# Editing a nanobody against an HTH HARE-type domain protein

The target was an HTH HARE-type domain-containing protein from Mycoplasmatota.

Target sequence: MTTKTMLDIAIATVSQDPSKEYSFYDIFDKVEEELKDSWVEKFVTPTTTYDKIRETKMGELHRLLTVDKRFEWVPAQNKWVARNI

Starting nanobody, numbered sequentially rather than by an antibody scheme: QVQLVESGGGLVQAGDSLRVSCAGSGFTSSIDSMGWFRQAPGKEREFVASIFLSTVTYYADSVRGRFTISRDNAESMMYLQMNSLKPEDTAVYYCAAVKNPAGRPDDEGNYAYWGQGTQVTVSS

All structures and binding effects described here were computed, and none was measured.

## Trial 1

S33N/F52I reduced predicted binding, so the starting design remained the running best. In CDR2, F52 had rested against the target's F24, M58, G59 and H62, while S33 in CDR1 had no consistent contact. The variant could not be placed reliably. Isoleucine may have covered that broad patch less well than a flat ring, though the two edits were not separated.

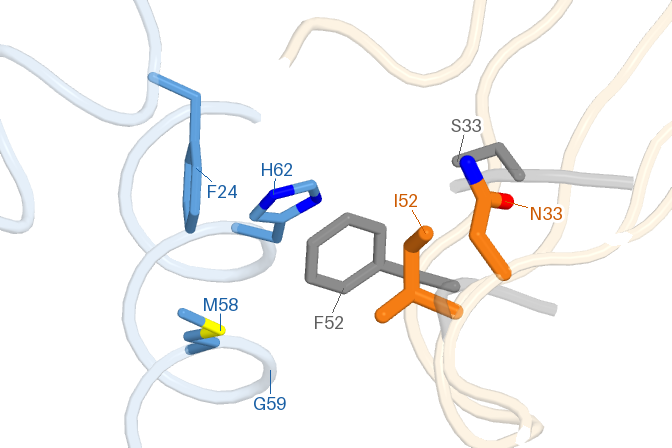
F52I and S33N near target F24, M58, G59 and H62, with old side chains in gray, new ones in orange and target residues in blue. Here and below, any dashes link polar atoms that lie close in one sampled model; the text follows the consensus of the predictions, so the two can differ.

## Trial 2

With S54R/P101L/G103Y, predicted binding was reduced, and the edits were dropped. In CDR3, P101 had leaned on the target's F24 and Y25, and G103 had grazed its H62, T66, W73 and W80. S54 had only brushed target E55. No dependable binding mode emerged, perhaps because a tyrosine did not fit where glycine had been.

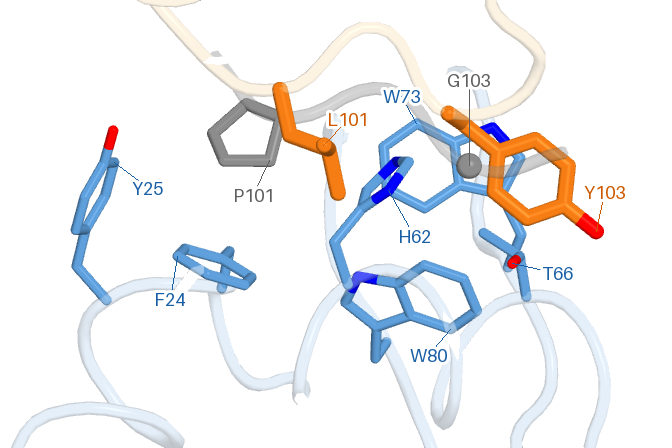
P101L and G103Y beside target F24, Y25, H62, T66, W73 and W80.

## Trial 3

P101V/G103Y/P105V also reduced predicted binding and was discarded. It replaced the prolines that met the target's F24 and Y25 (P101) and T66 (P105), and the modelled placement became uncertain. Recurring here, G103Y was a suspect, but removing prolines could also have loosened CDR3.

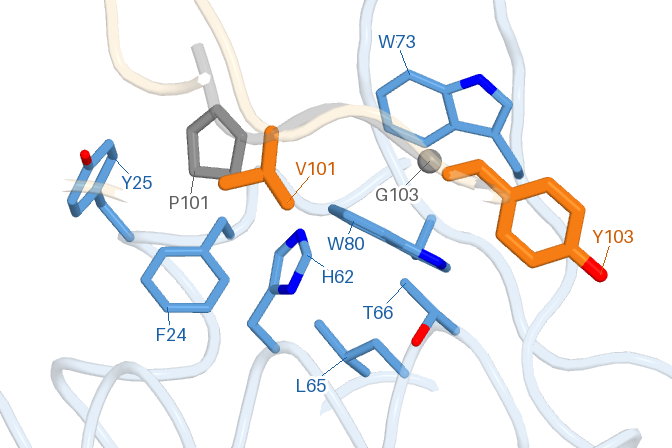
P101V and G103Y with target F24, Y25, H62, L65, T66, W73 and W80.

## Trial 4

Predicted binding was reduced by P105A/N110F, which was not kept. In CDR3, P105 had sat against target T66, and N110 had both touched and hydrogen bonded to target W73. Phenylalanine could not supply that bond, and alanine lacked proline's rigidity. Either might have mattered, but the complex was too uncertain to tell.

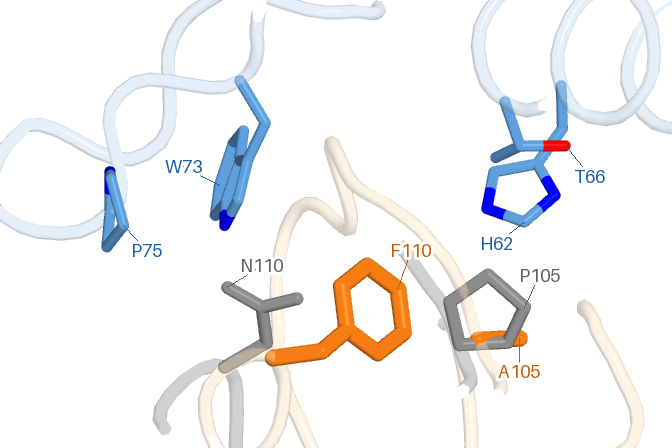
N110F and P105A near target H62, T66, W73 and P75.

## Trial 5

L53N/Y58N left predicted binding reduced and was set aside. In CDR2, L53 had contacted the target's E55 and M58, while Y58 had lain against its H62 and R63 and hydrogen bonded to H62. The variant found no clear position. Asparagine plausibly lacked the tyrosine's reach and surface, although L53N could have contributed.

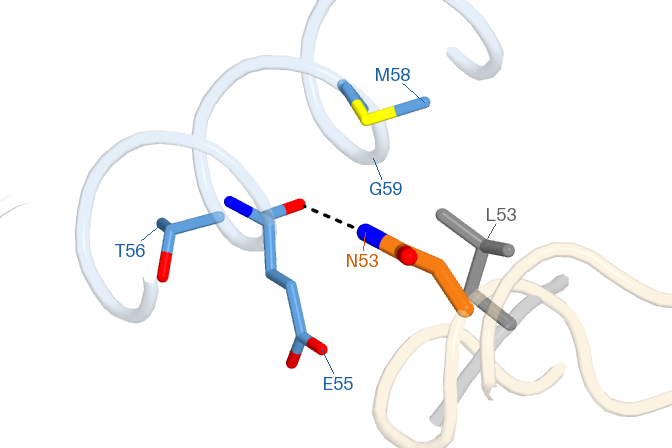
L53N next to target E55, T56, M58 and G59.

## Trial 6

For P101W/R104Y/N110W, predicted binding was again reduced, and the running best stayed. The original CDR3 residues had offered proline contact with target F24 and Y25, an arginine hydrogen bond to the backbone of target T66, and an asparagine bond to target W73. No trustworthy arrangement replaced these, possibly because so many large rings crowded the loop.

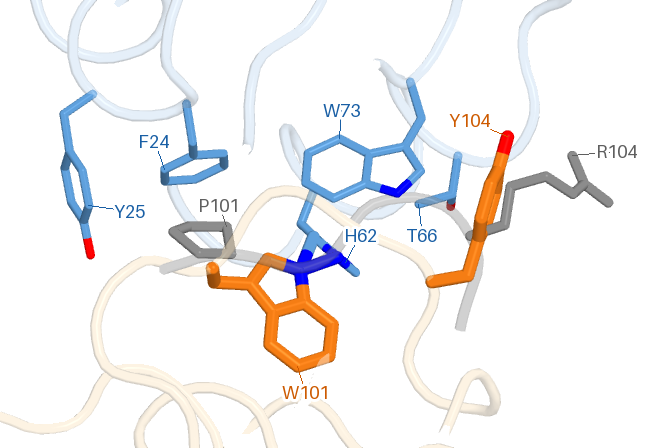
P101W and R104Y among target F24, Y25, H62, T66 and W73.

## Trial 7

Y58V/P105S reduced predicted binding and was not carried forward. It shortened the tyrosine that met target H62 and R63 and removed the proline against target T66, leaving the docking unresolved. Both Y58 replacements had now fared poorly, as had all three at P105. That suggested these rings were useful, though every replacement came with other edits.

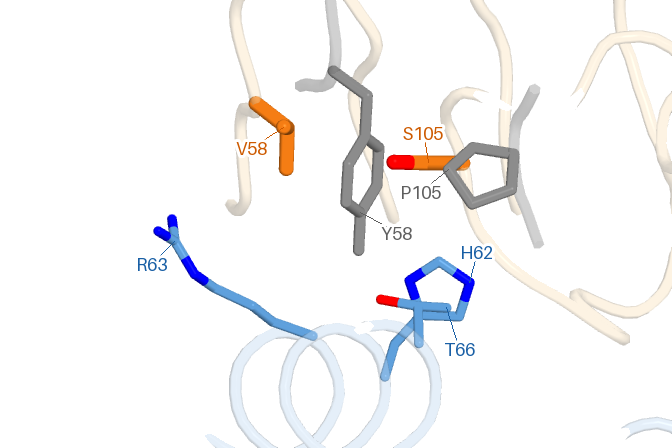
Y58V and P105S facing target H62, R63 and T66.

## Trial 8

L53G/P101I greatly improved predicted binding and became the running best. G53 gave up the leucine's contacts with target E55 and M58. I101 lay against target W73 and N78, on the strands, whereas proline had faced helical F24 and Y25. The nanobody's A102 now met target F24, and its Y58 gained contact with target T66 and a hydrogen bond to the backbone of target R63.

A less bulky CDR2 and a rearranged CDR3 may have let the nanobody settle more closely, but neither edit could be credited alone. The result also cautioned against blaming the loss of P101 for earlier setbacks.

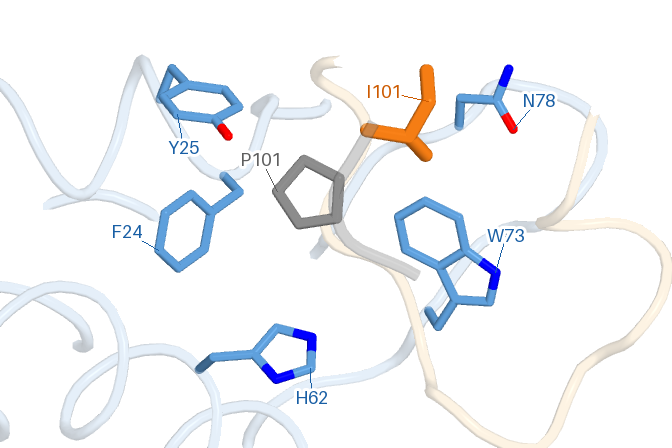
P101I with target F24, Y25, H62, W73 and N78.

## Trial 9

After D32M/N100R, predicted binding was essentially unchanged, so neither edit was retained. In the running best, D32 in CDR1 and N100 in CDR3 only skimmed target Y25. Methionine and arginine both lay against it, as long side chains readily do with an aromatic ring, yet the added contact brought no evident gain.

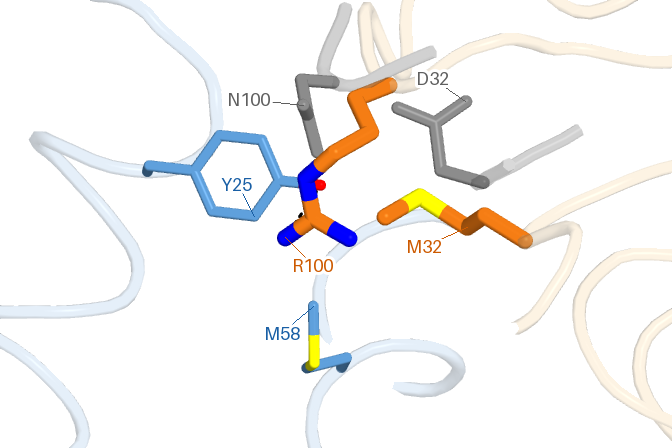
D32M and N100R near target Y25 and M58.

## Trial 10

T55S/V98A/A112D sharply reduced predicted binding and was rejected. Neither T55 in CDR2 nor V98 and A112 in CDR3 had maintained contact with the target, so lost contacts did not explain why the complex could no longer be modelled with confidence. An indirect effect on loop shape, perhaps from the new charge at 112, was possible.

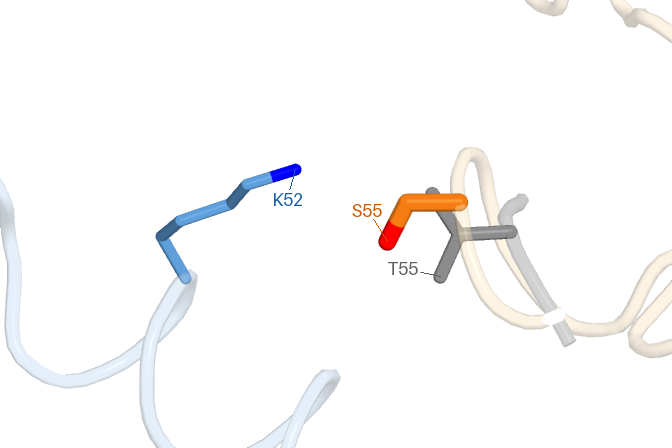
T55S shown with target K52.

## Trial 11

K99R/N100R left predicted binding about level, and the running best stood. R100 again made fuller contact with target Y25 than asparagine had. Its CDR3 neighbor at 99 kept a positive charge and had no lasting target contact as either lysine or arginine.

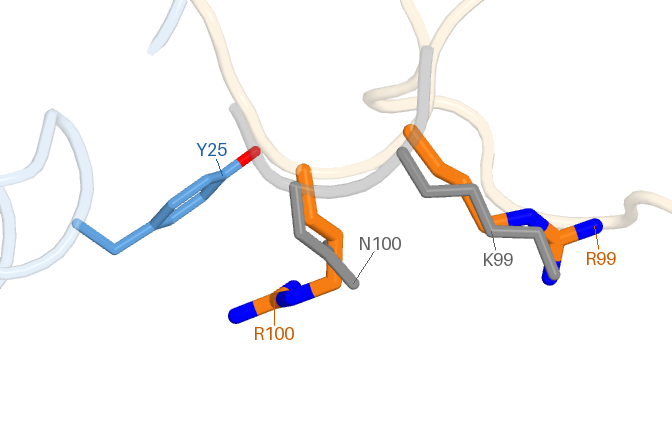
N100R and K99R beside target Y25.

## Trial 12

Predicted binding was practically unchanged with S54L/N100D, which was not adopted. The faint contacts of S54 with target E55 and of N100 with target Y25 both disappeared. Evidently this design depended little on either, and position 100 had now tolerated both charges.

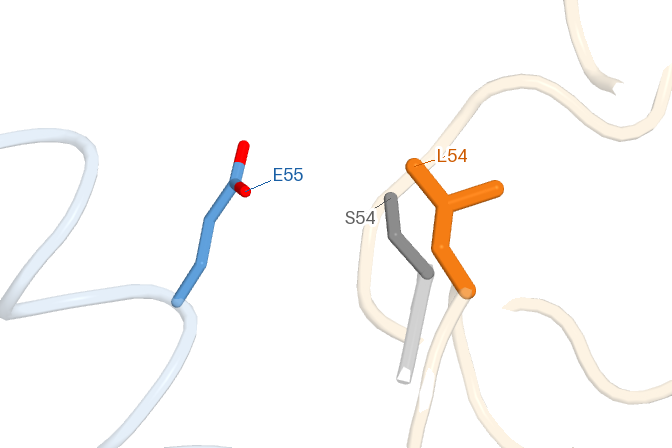
S54L beside target E55.

## Trial 13

T55S/K99R/N100R made no real difference to predicted binding and was left behind. R100 once more rested on target Y25, while the nanobody's positions 55 and 99 still did not engage the target. Set beside trial 11, this showed T55S to be roughly neutral, making it an unlikely sole cause of the drop in trial 10.

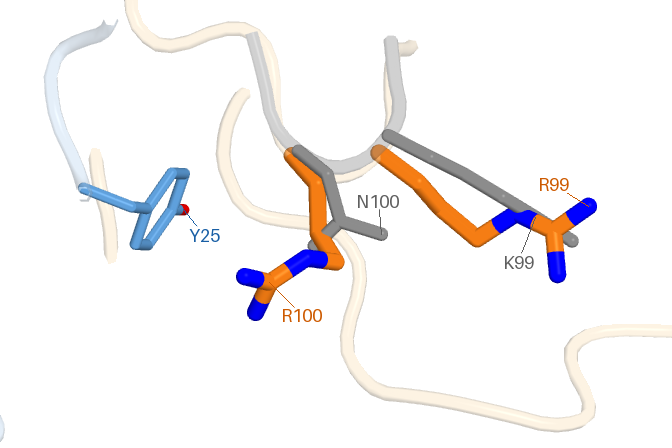
N100R and K99R with target Y25.

## Trial 14

With V98A/K99R/N100R, predicted binding was improved, and all three edits entered the running best. R100 lay against target Y25, while A98 and R99, like their predecessors, had no regular target contact.

The only difference from trial 11 was V98A, so that edit accounted for the gain in this background. The contacts did not explain it, although a smaller side chain at the base of CDR3 might have let the loop sit more favorably. V98A had also been in trial 10, which pointed to A112D, or that particular combination, as the problem there.

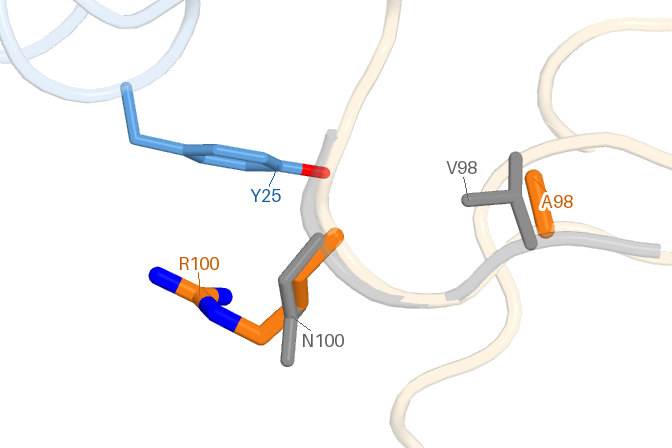
N100R and V98A shown with target Y25.

## Trial 15

S54M/V56T/A102L strongly reduced predicted binding and was abandoned. In the current running best, S54 hydrogen bonded to target E55 through both backbone and side chain, whereas M54 hardly reached it. T56 kept valine's contact with target G59 but lost R63. L102 preserved alanine's contact with target F24 and its backbone bond to target W80, and added target Y25 and H62.

Meanwhile, the nanobody's F52 lost target F24 and H62, and its D107 lost target P75. The larger leucine may have displaced F52 from their shared patch, though the CDR2 edits could also have been responsible.

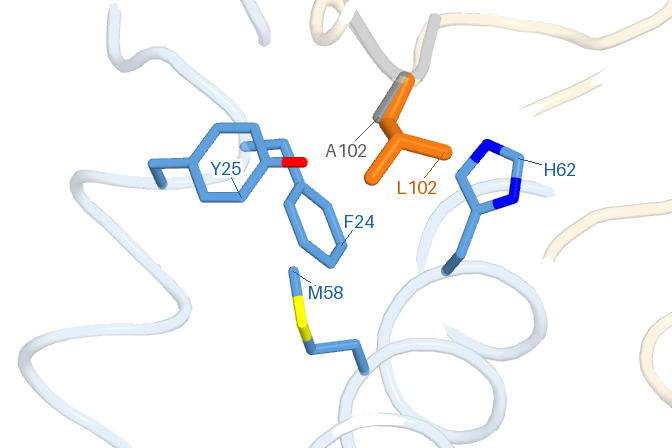
A102L among target F24, Y25, M58 and H62.

## Trial 16

R100F/I101T left predicted binding effectively unchanged and was not kept. F100 met target Y25 as arginine had, and T101, branched like isoleucine, still contacted target W73 and N78. The nanobody gained contacts from A102 to target Y25 and from P105 to target H62. It lost R104's contact with target W80 and D107's hydrogen bond to target W73, so gains and losses may have balanced.

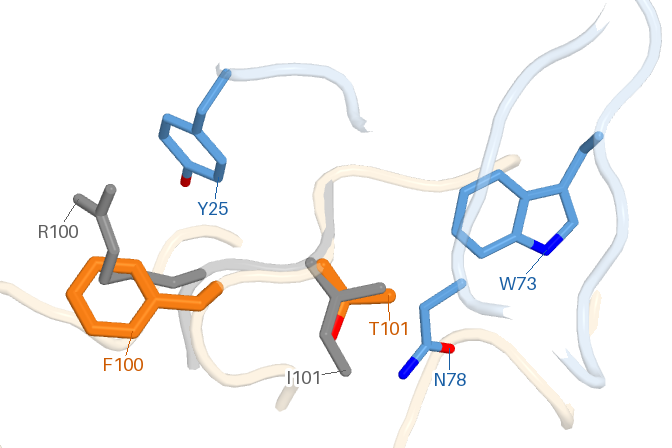
I101T and R100F beside target Y25, W73 and N78.

## The resulting design

The overall best came from trial 14 and carried L53G/V98A/K99R/N100R/P101I. Its predicted binding was greatly improved over the start, and its interface was modelled with confidence.

Final sequence: QVQLVESGGGLVQAGDSLRVSCAGSGFTSSIDSMGWFRQAPGKEREFVASIFGSTVTYYADSVRGRFTISRDNAESMMYLQMNSLKPEDTAVYYCAAARRIAGRPDDEGNYAYWGQGTQVTVSS

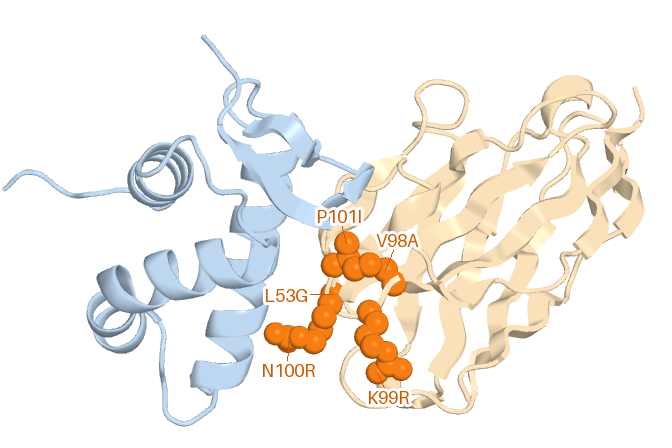
The whole final complex, with the target in pale blue, the nanobody in pale orange and side chains that differ from the start as orange spheres.

## What this target wants from a binder

On the target's helices, the predictions favored keeping CDR2's aromatic rings: F52 against target F24, M58, G59 and H62, and Y58 against target H62, R63 and T66, with hydrogen bonds to the first two. Nonpolar V56 covered target G59 and R63, and small, polar S54 bonded to target E55, though leucine had been tolerated there earlier. Position 53 needed no side chain when paired with I101.

In CDR3, the predictions favored a branched residue at 101, isoleucine or threonine, against target W73 and N78. They also favored small A102 and G103, whose backbones bonded to target W80 and H62 respectively, and proline at 105 against target T66. R104, D107 and N110 gathered around target W73, with D107 providing a hydrogen bond. Away from the interface, alanine was preferred to valine at 98. Target Y25 bonded to the nanobody's D32 and accepted varied partners at 100, but extra contact there did not itself improve predicted binding.

The predictions argued against shrinking the nanobody's F52 or Y58, replacing P105, adding bulk at 102 or 103, placing aromatics at 104 or 110, and introducing aspartate at 112. Each warning came from combined edits, so none was established individually.